# A nanobody against a cupin domain

A tryptophan on a β-strand offers a broad aromatic face at this site, with tyrosines, histidines and a charged helix nearby. The target is a cupin type-2 domain-containing protein from the Terrabacteria group, possibly a single domain of it, and the binder is a nanobody. All structures and binding outcomes here are computed rather than measured.

Target sequence: MQVIRWQESNPPDEEELRQKMQEQGLAPYSWSNGPGDTYAVHSHSYDKVLYCVRGSIRFVLPDTPGPEGIIDLEPGDCMILPAGTRHSAFVGPKGVTCMEAQRTPTRRPQGQKQVER

Starting binder: QVQLQESGGGLVQAGGSLRLSCAASGGTSSLYTMGWFRQAPGKEREFVAASNLKNTGTYYADSVRGRFTISRDNAKNTVYLEMNSLKPEDTAVYYCAATRATSFPLTGDSDYDFWGQGTQVTVSS

Here is the predicted structure of the unmutated complex.
């Protein structure tokens, strides 16, 4: 799991963030939630590459104990969740808009697909 | 036995608008997400938009963001796709899809368990 924090004092531009994802060869889509929404624990078979565009959101990783399992994203912040990482989400008090893309897993999930006993 | 029924397709001039509806029936309380995919002739089916049925979440493909709006009526178990500023490239069969999967967000067609029959949208230039 990786978090890349926004380093500029001015707020991010959505088109700038889209451009950053496209330069990585990613095909982004956008999603939004109203204030206080939640998502139950789940996981994906792909790497989740996510930018917070507006508002805020908290991700909680139940399988990662301690503060490292709580990720608060603000505009411009990027989170990369490896495939299979269980997570829940809690939308901030002003809602959230995120831009996300699926990436082919960089970690080996392959014992389940290639090695069968 | 979740069943999905689309309506609202048709022929429209470029720059015009259409509203698609998808009514769900049969076992709908377990549905987590409903949304829309589209398939143009000779192309793979692609994600368009989806609504989370348990919160206010909405998701859009980049190609339709700002032009299409997904909404829902929980009392009718129906989702709507308001399509504005239509382009010839939007011409496709539009399919309603639904899933019980709790993953979020879901944009692949293999992520969806139930599918409608499709409704044709044709945008003339």

Numbering runs sequentially along each chain, without an antibody scheme. The binder's CDR2 and adjoining framework lie along target residues Ser30 to Tyr39, including that tryptophan, Trp31. CDR3 reaches the target's Tyr29 and its loop from His42 to Tyr46. Mutations are always in the binder, and each mutant is compared with the template, the best design so far.

## CDR3 beside the target's Tyr29

With P105I, association with the target is predicted to deteriorate. The binder's Pro105 rests against target Tyr29 and Glu100, and its backbone hydrogen-bonds to Tyr46. Isoleucine touches Tyr29 and Trp31 but lacks that bond. Next door, the binder's Phe104 gains contact with target Ala89 and loses a backbone hydrogen bond to His44. Proline's ring may hold the loop in a shape that suits this surface.

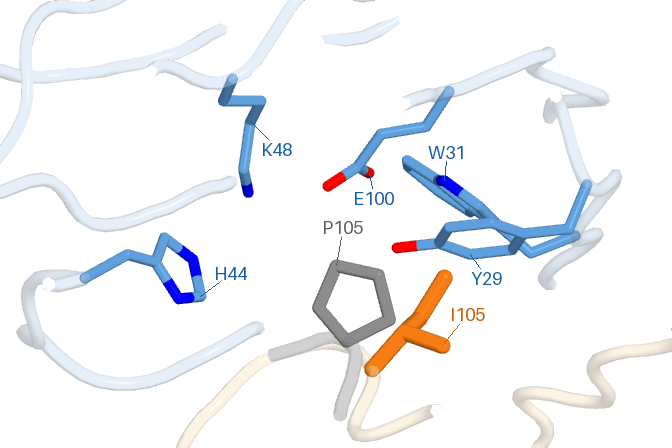
P105I beside Tyr29, Trp31, His44 and Glu100, with the old side chain gray, the new one orange and target residues blue. Each close-up shows one of several predicted models, with close polar atoms joined by dashes; some don't hold up in repeat predictions, and the text doesn't count them.

The next mutant carries Y32P/T107P and is predicted to fall far short of the template. Position 32 in CDR1 gives up its faint contact with target Tyr39 and Ala40. Pro107 still meets target Tyr29, but has no hydroxyl and loses threonine's hydrogen bond to Gln102. The binder's Phe104 also loses its backbone bonds to target His42 and His44, so either proline may be distorting the loops.

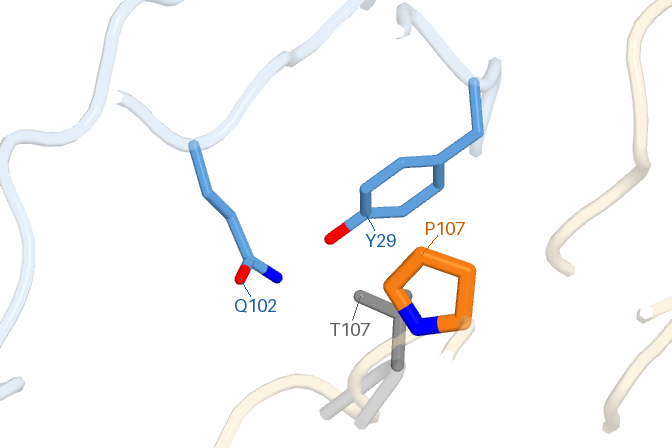
T107P with target Tyr29 and Gln102.

Two changes are made together, G57V/P105N, and the computed outcome is a steep decline. The mutant has no reliable placement on the target. In the template, Gly57 of CDR2 grazes target Ser32, Asn33, Asp37 and Tyr39, where valine might be crowded. Asparagine also replaces a rigid, nonpolar ring with a polar amide, and either mutation could be responsible.

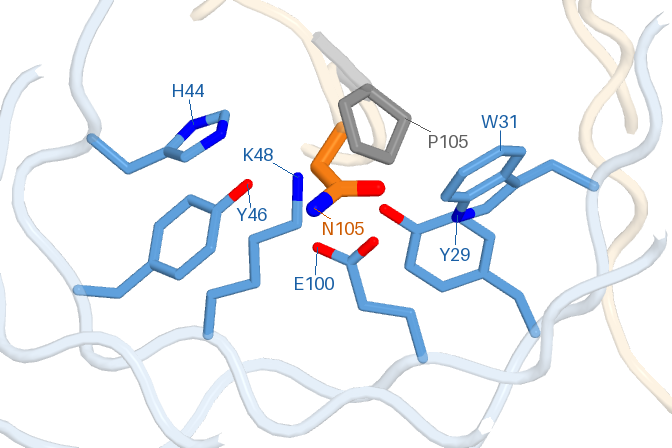
P105N laid onto the earlier design's pose, among target residues including Tyr29, Trp31 and Tyr46.

## CDR1 and CDR2 around the target's Tyr39

The binder with T33Y/R100S is a stronger predicted hit than the template. The binder's Thr33 has no lasting contact with the target, while tyrosine just reaches target Tyr39. Position 100 in CDR3 makes no stable contact as either arginine or serine. These contacts hardly explain the gain, and neither mutation can claim it alone. Both enter the template.

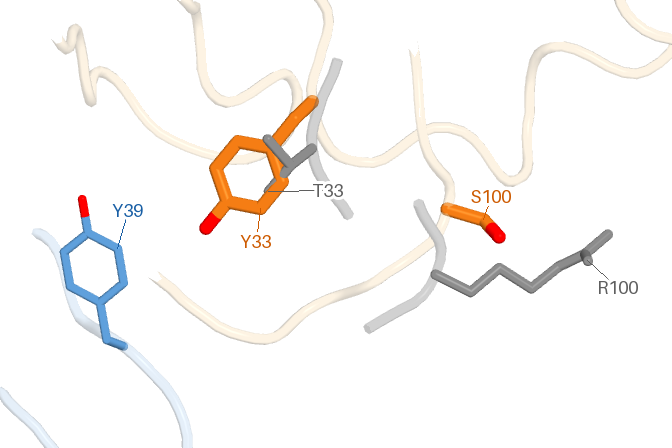
T33Y/R100S with target Tyr39.

Think of Y33N/T56S as a major downgrade to predicted binding. No dependable bound arrangement emerges. The mutant drops the new aromatic ring and trims the binder's Thr56, which in the template hydrogen-bonds to the target's Gly34 backbone and to Asp37, and also nestles against Asp37.

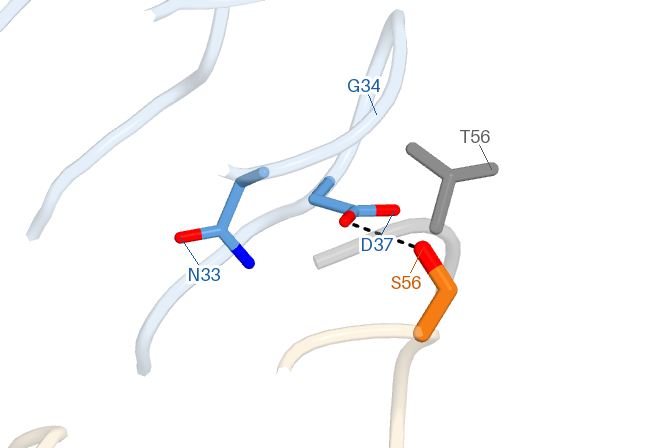
T56S with target Asn33, Gly34 and Asp37.

The predicted effect of Y33E/T56S on binding is a large reduction. Ser56 keeps the hydrogen bonds to target Gly34 and Asp37 but loses the close packing against Asp37, presumably for want of a methyl group. The binder's Glu33 finds no lasting partner. This mutant and the previous one both lose Tyr33 and Thr56, so the two costs cannot be separated.

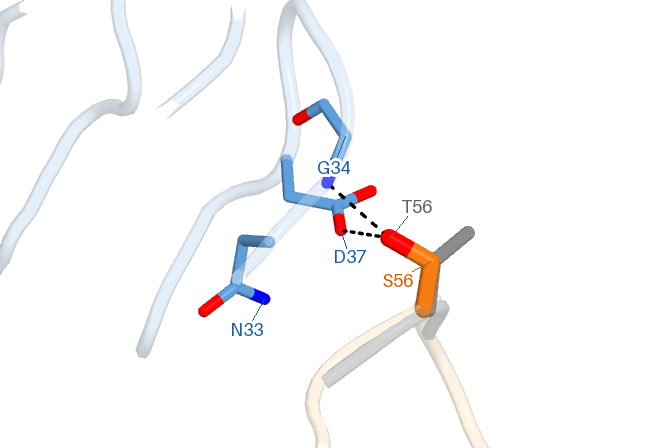
T56S, here from the Y33E/T56S mutant, beside target Asn33, Gly34 and Asp37.

## Across the CDR2 and CDR3 contacts

With G57S/P105A, modelled association deteriorates sharply, and the binder's position becomes uncertain. In the current template, Pro105 lies against target Tyr29, Tyr46 and Glu100. Alanine offers less surface and less backbone restraint, while serine adds a side chain where the binder's Gly57 passes close to the target.

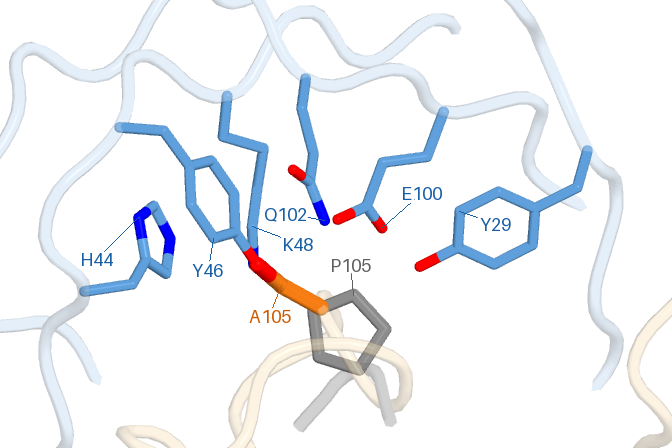
P105A among target residues including Tyr29, Tyr46, Glu100 and Gln102.

A mutant carrying D113Y roughly matches the template in predicted binding. Neither residue at this CDR3 position engages the target consistently, which may be why exchanging a charge for a ring matters so little. The template keeps Asp113.

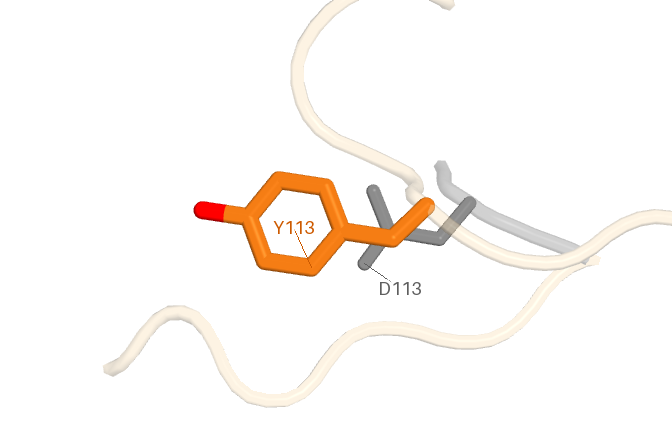
D113Y, with no target residue close enough to draw.

## CDR2 along the target's strand

The binder is changed by G57I/T58S, and the predicted result is a severe decline, with no trustworthy pose. In the template, Thr58 forms a backbone-to-backbone hydrogen bond with target Ser32, which serine could in principle keep. Every replacement of the binder's Gly57 so far has left the complex uncertain. That suggests a need for glycine's small size or flexibility, although each came with a second mutation.

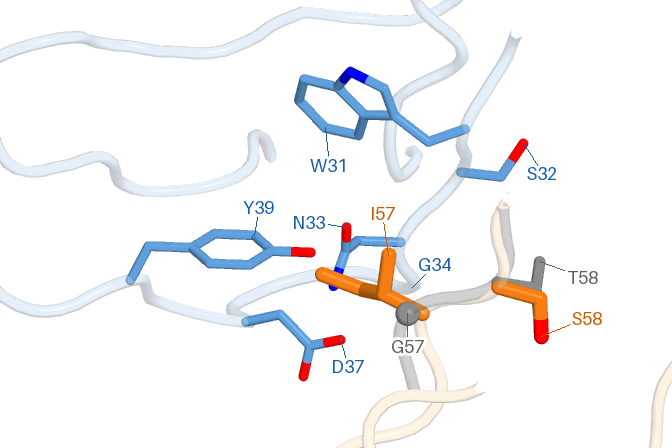
G57I/T58S laid onto the earlier design's pose, near target Trp31, Ser32, Asn33, Asp37 and Tyr39.

The binder with T58N/Y59M is a much weaker hit in the prediction. Asn58 preserves the backbone bond to target Ser32. Met59 touches target Trp31 as tyrosine does, but loses the hydrogen bond to Tyr39. New contacts from the binder's Arg65 to target Glu14, and from its Phe104 to His42, do not compensate. Tyrosine plausibly suits position 59 because it supplies both a ring and a hydroxyl.

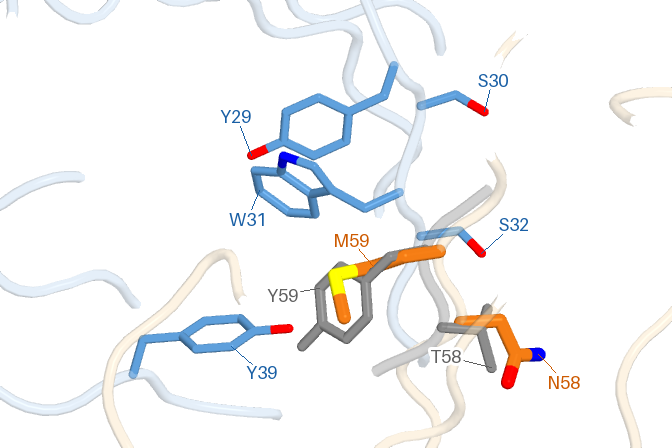
T58N/Y59M with target residues including Trp31, Ser32 and Tyr39.

## The flanks of the interface

Think of Y33W/T107E as a large downgrade to computed binding. The binder's Trp33 makes fuller contact with target Tyr39 than tyrosine does, and Glu107 lies against target Tyr29 just as threonine does. The contacts do not explain the loss, though the larger ring or the added charge could be unwelcome.

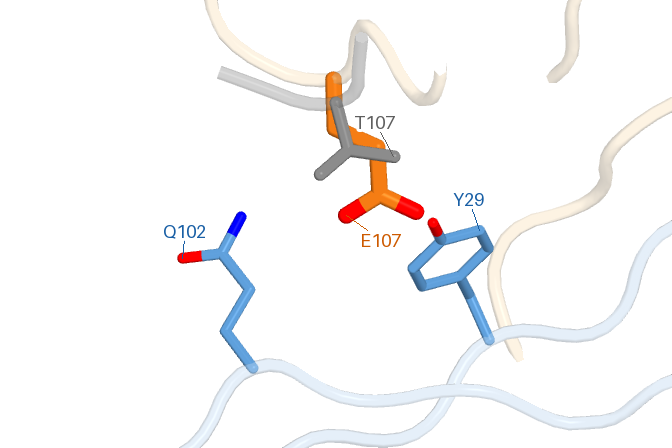
T107E with target Tyr29 and Gln102.

The effect of N55Y on modelled binding is a large reduction, leaving no credible placement. The binder's Asn55 hydrogen-bonds to target Asn33 and the Thr38 backbone while resting against Asp37. This single mutation isolates the position: a compact amide appears to fit a polar niche that a bulky ring cannot.

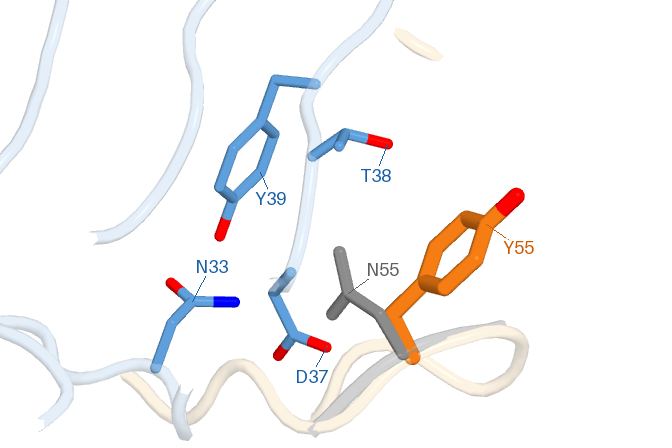
N55Y laid onto the earlier design's pose, with target Asn33, Asp37, Thr38 and Tyr39.

## CDR3 near the target's histidine loop

With T102P/S103P, predicted association improves. Neither proline has a lasting target contact, and Ser103's slight touch on target His42 disappears. The gains lie further along the binder: Phe104 now leans on target His44, Pro105 on Gln102, and Leu106 on Tyr29. The prolines may stiffen CDR3 in a shape that presents these neighbors well. Both are carried forward.

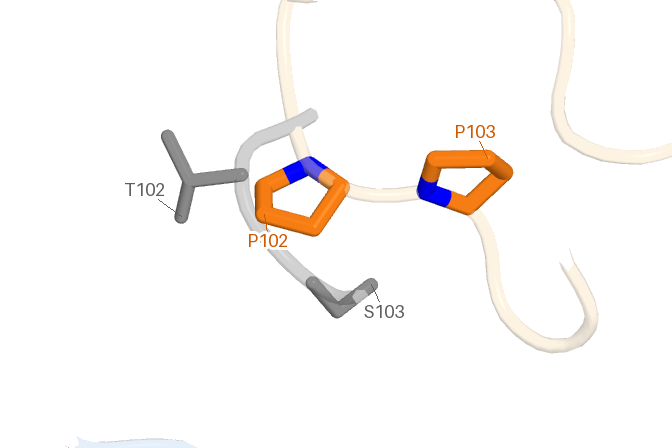
T102P/S103P, with the old binder laid onto the new pose and no target residue close enough to draw.

## The aromatic patch around Trp31 and Tyr39

The mutant carrying N52F/T58Y is predicted to underperform the template by a wide margin. Phe52 presses against target Tyr39, which asparagine only brushes. Tyr58 keeps the backbone bond to target Ser32 and adds packing there. However, the binder's Tyr59 loses its hydrogen bond to Tyr39, and its Pro105 loses target Tyr46 and Gln102. The extra bulk may shift the binder off its established contacts.

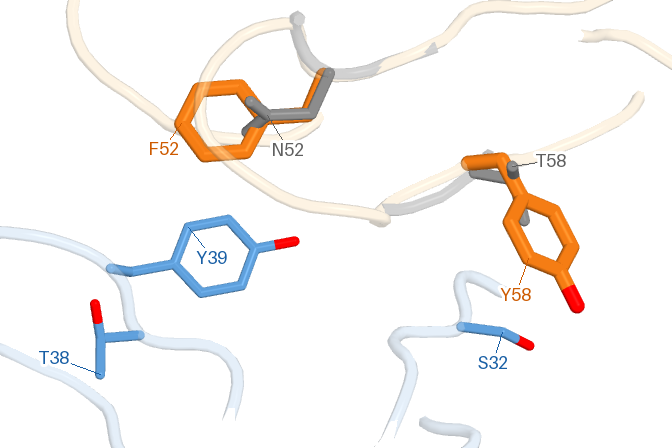
N52F/T58Y with target Ser32, Thr38 and Tyr39.

The next change is Y59T/P105F, and the computed outcome is a steep decline. Thr59 contacts target Tyr29 and Trp31 but makes no hydrogen bond to Tyr39. Phe105 retains proline's contacts with target Tyr46 and Gln102, while the binder's Leu106 loses Tyr29. The missing bond to Tyr39 recurs from earlier mutants, but losing Pro105 is costly even alone, so either could contribute.

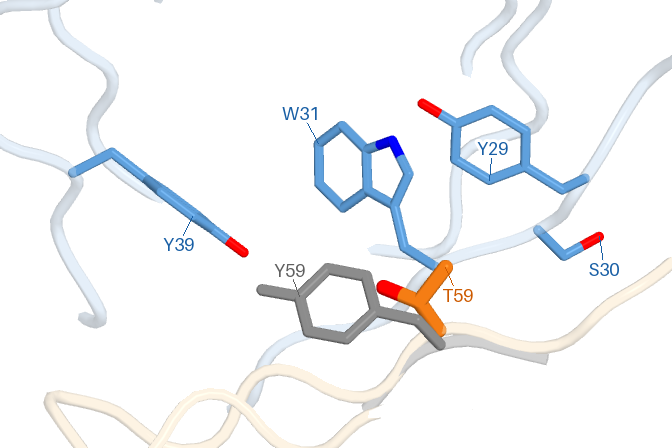
Y59T with target Tyr29, Ser30, Trp31 and Tyr39.

## The later part of CDR3

The binder with L106V is a stronger predicted hit than the template. Leucine lies against target Tyr29, whereas the shorter valine only skims it, so the contacts do not account for the gain. Valine's β-branching might help settle the loop. The mutation joins the template.

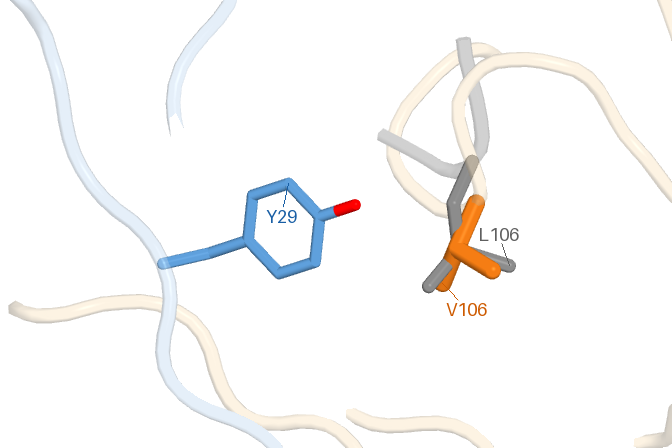
L106V with target Tyr29.

Think of Y112E as a downgrade to predicted binding. Neither side chain has a stable target contact, yet the interface shifts. The binder's Phe104 gains target Tyr29 and loses His42, its Pro105 loses Tyr46, and its Thr107 loses Tyr29. Tyr112 may support CDR3 from within the nanobody, and the template keeps it.

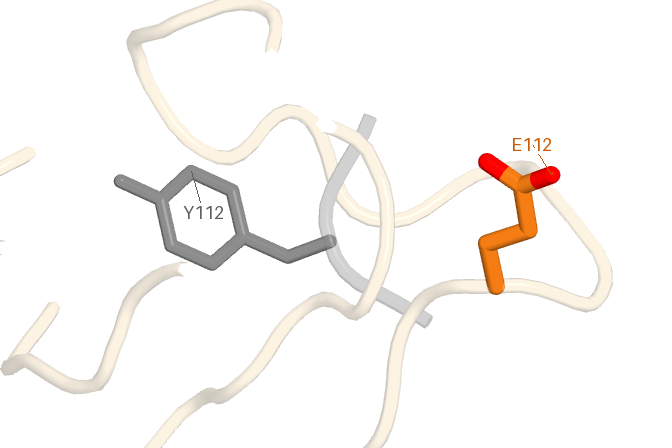
Y112E, with the old binder laid onto the new pose and no target residue close enough to draw.

## What this target wants

The best design is T33Y/R100S/T102P/S103P/L106V. It is predicted to bind far better than the starting nanobody, and its interface is modelled with confidence.

Final binder: QVQLQESGGGLVQAGGSLRLSCAASGGTSSLYYMGWFRQAPGKEREFVAASNLKNTGTYYADSVRGRFTISRDNAKNTVYLEMNSLKPEDTAVYYCAATSAPPFPVTGDSDYDFWGQGTQVTVSS

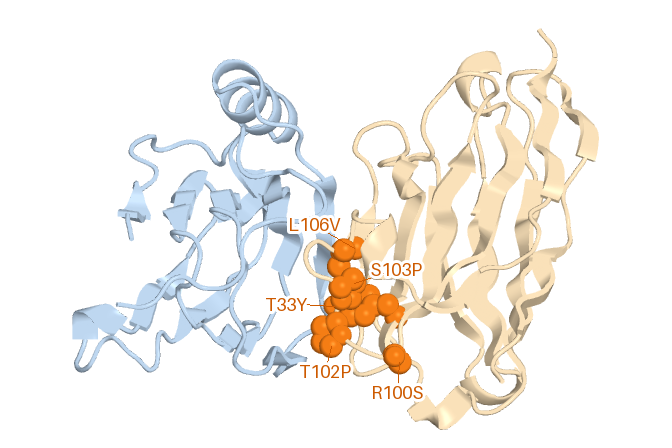
The final complex, with the target pale blue, the binder pale orange and the side chains that differ from the start as orange spheres.

In CDR2, the predictions favor a small amide at 55 for target Asn33 and Thr38, and tyrosine at 59 for target Trp31 and Tyr39. They also favor threonine at 56 against target Gly34 and Asp37, and glycine at 57. Of these, only position 55 is tested alone. The backbones of the binder's Thr58 and Tyr60 pair with target Ser32 and Ser30. Its Asp62 and Arg65, never mutated, form salt bridges with target Arg18 and Glu14.

In CDR3, the modelled interface rests on the aromatic Phe104 against target His42 and His44, the rigid Pro105 against Tyr46 and Gln102, and the small Thr107 against Tyr29. The retained mutations make little direct contact, so they may work by shaping the loops around these anchors. The predictions argue against adding bulk along CDR2, losing the hydrogen bond to target Tyr39, replacing the binder's Pro105, or exchanging its Tyr112 for an acidic side chain.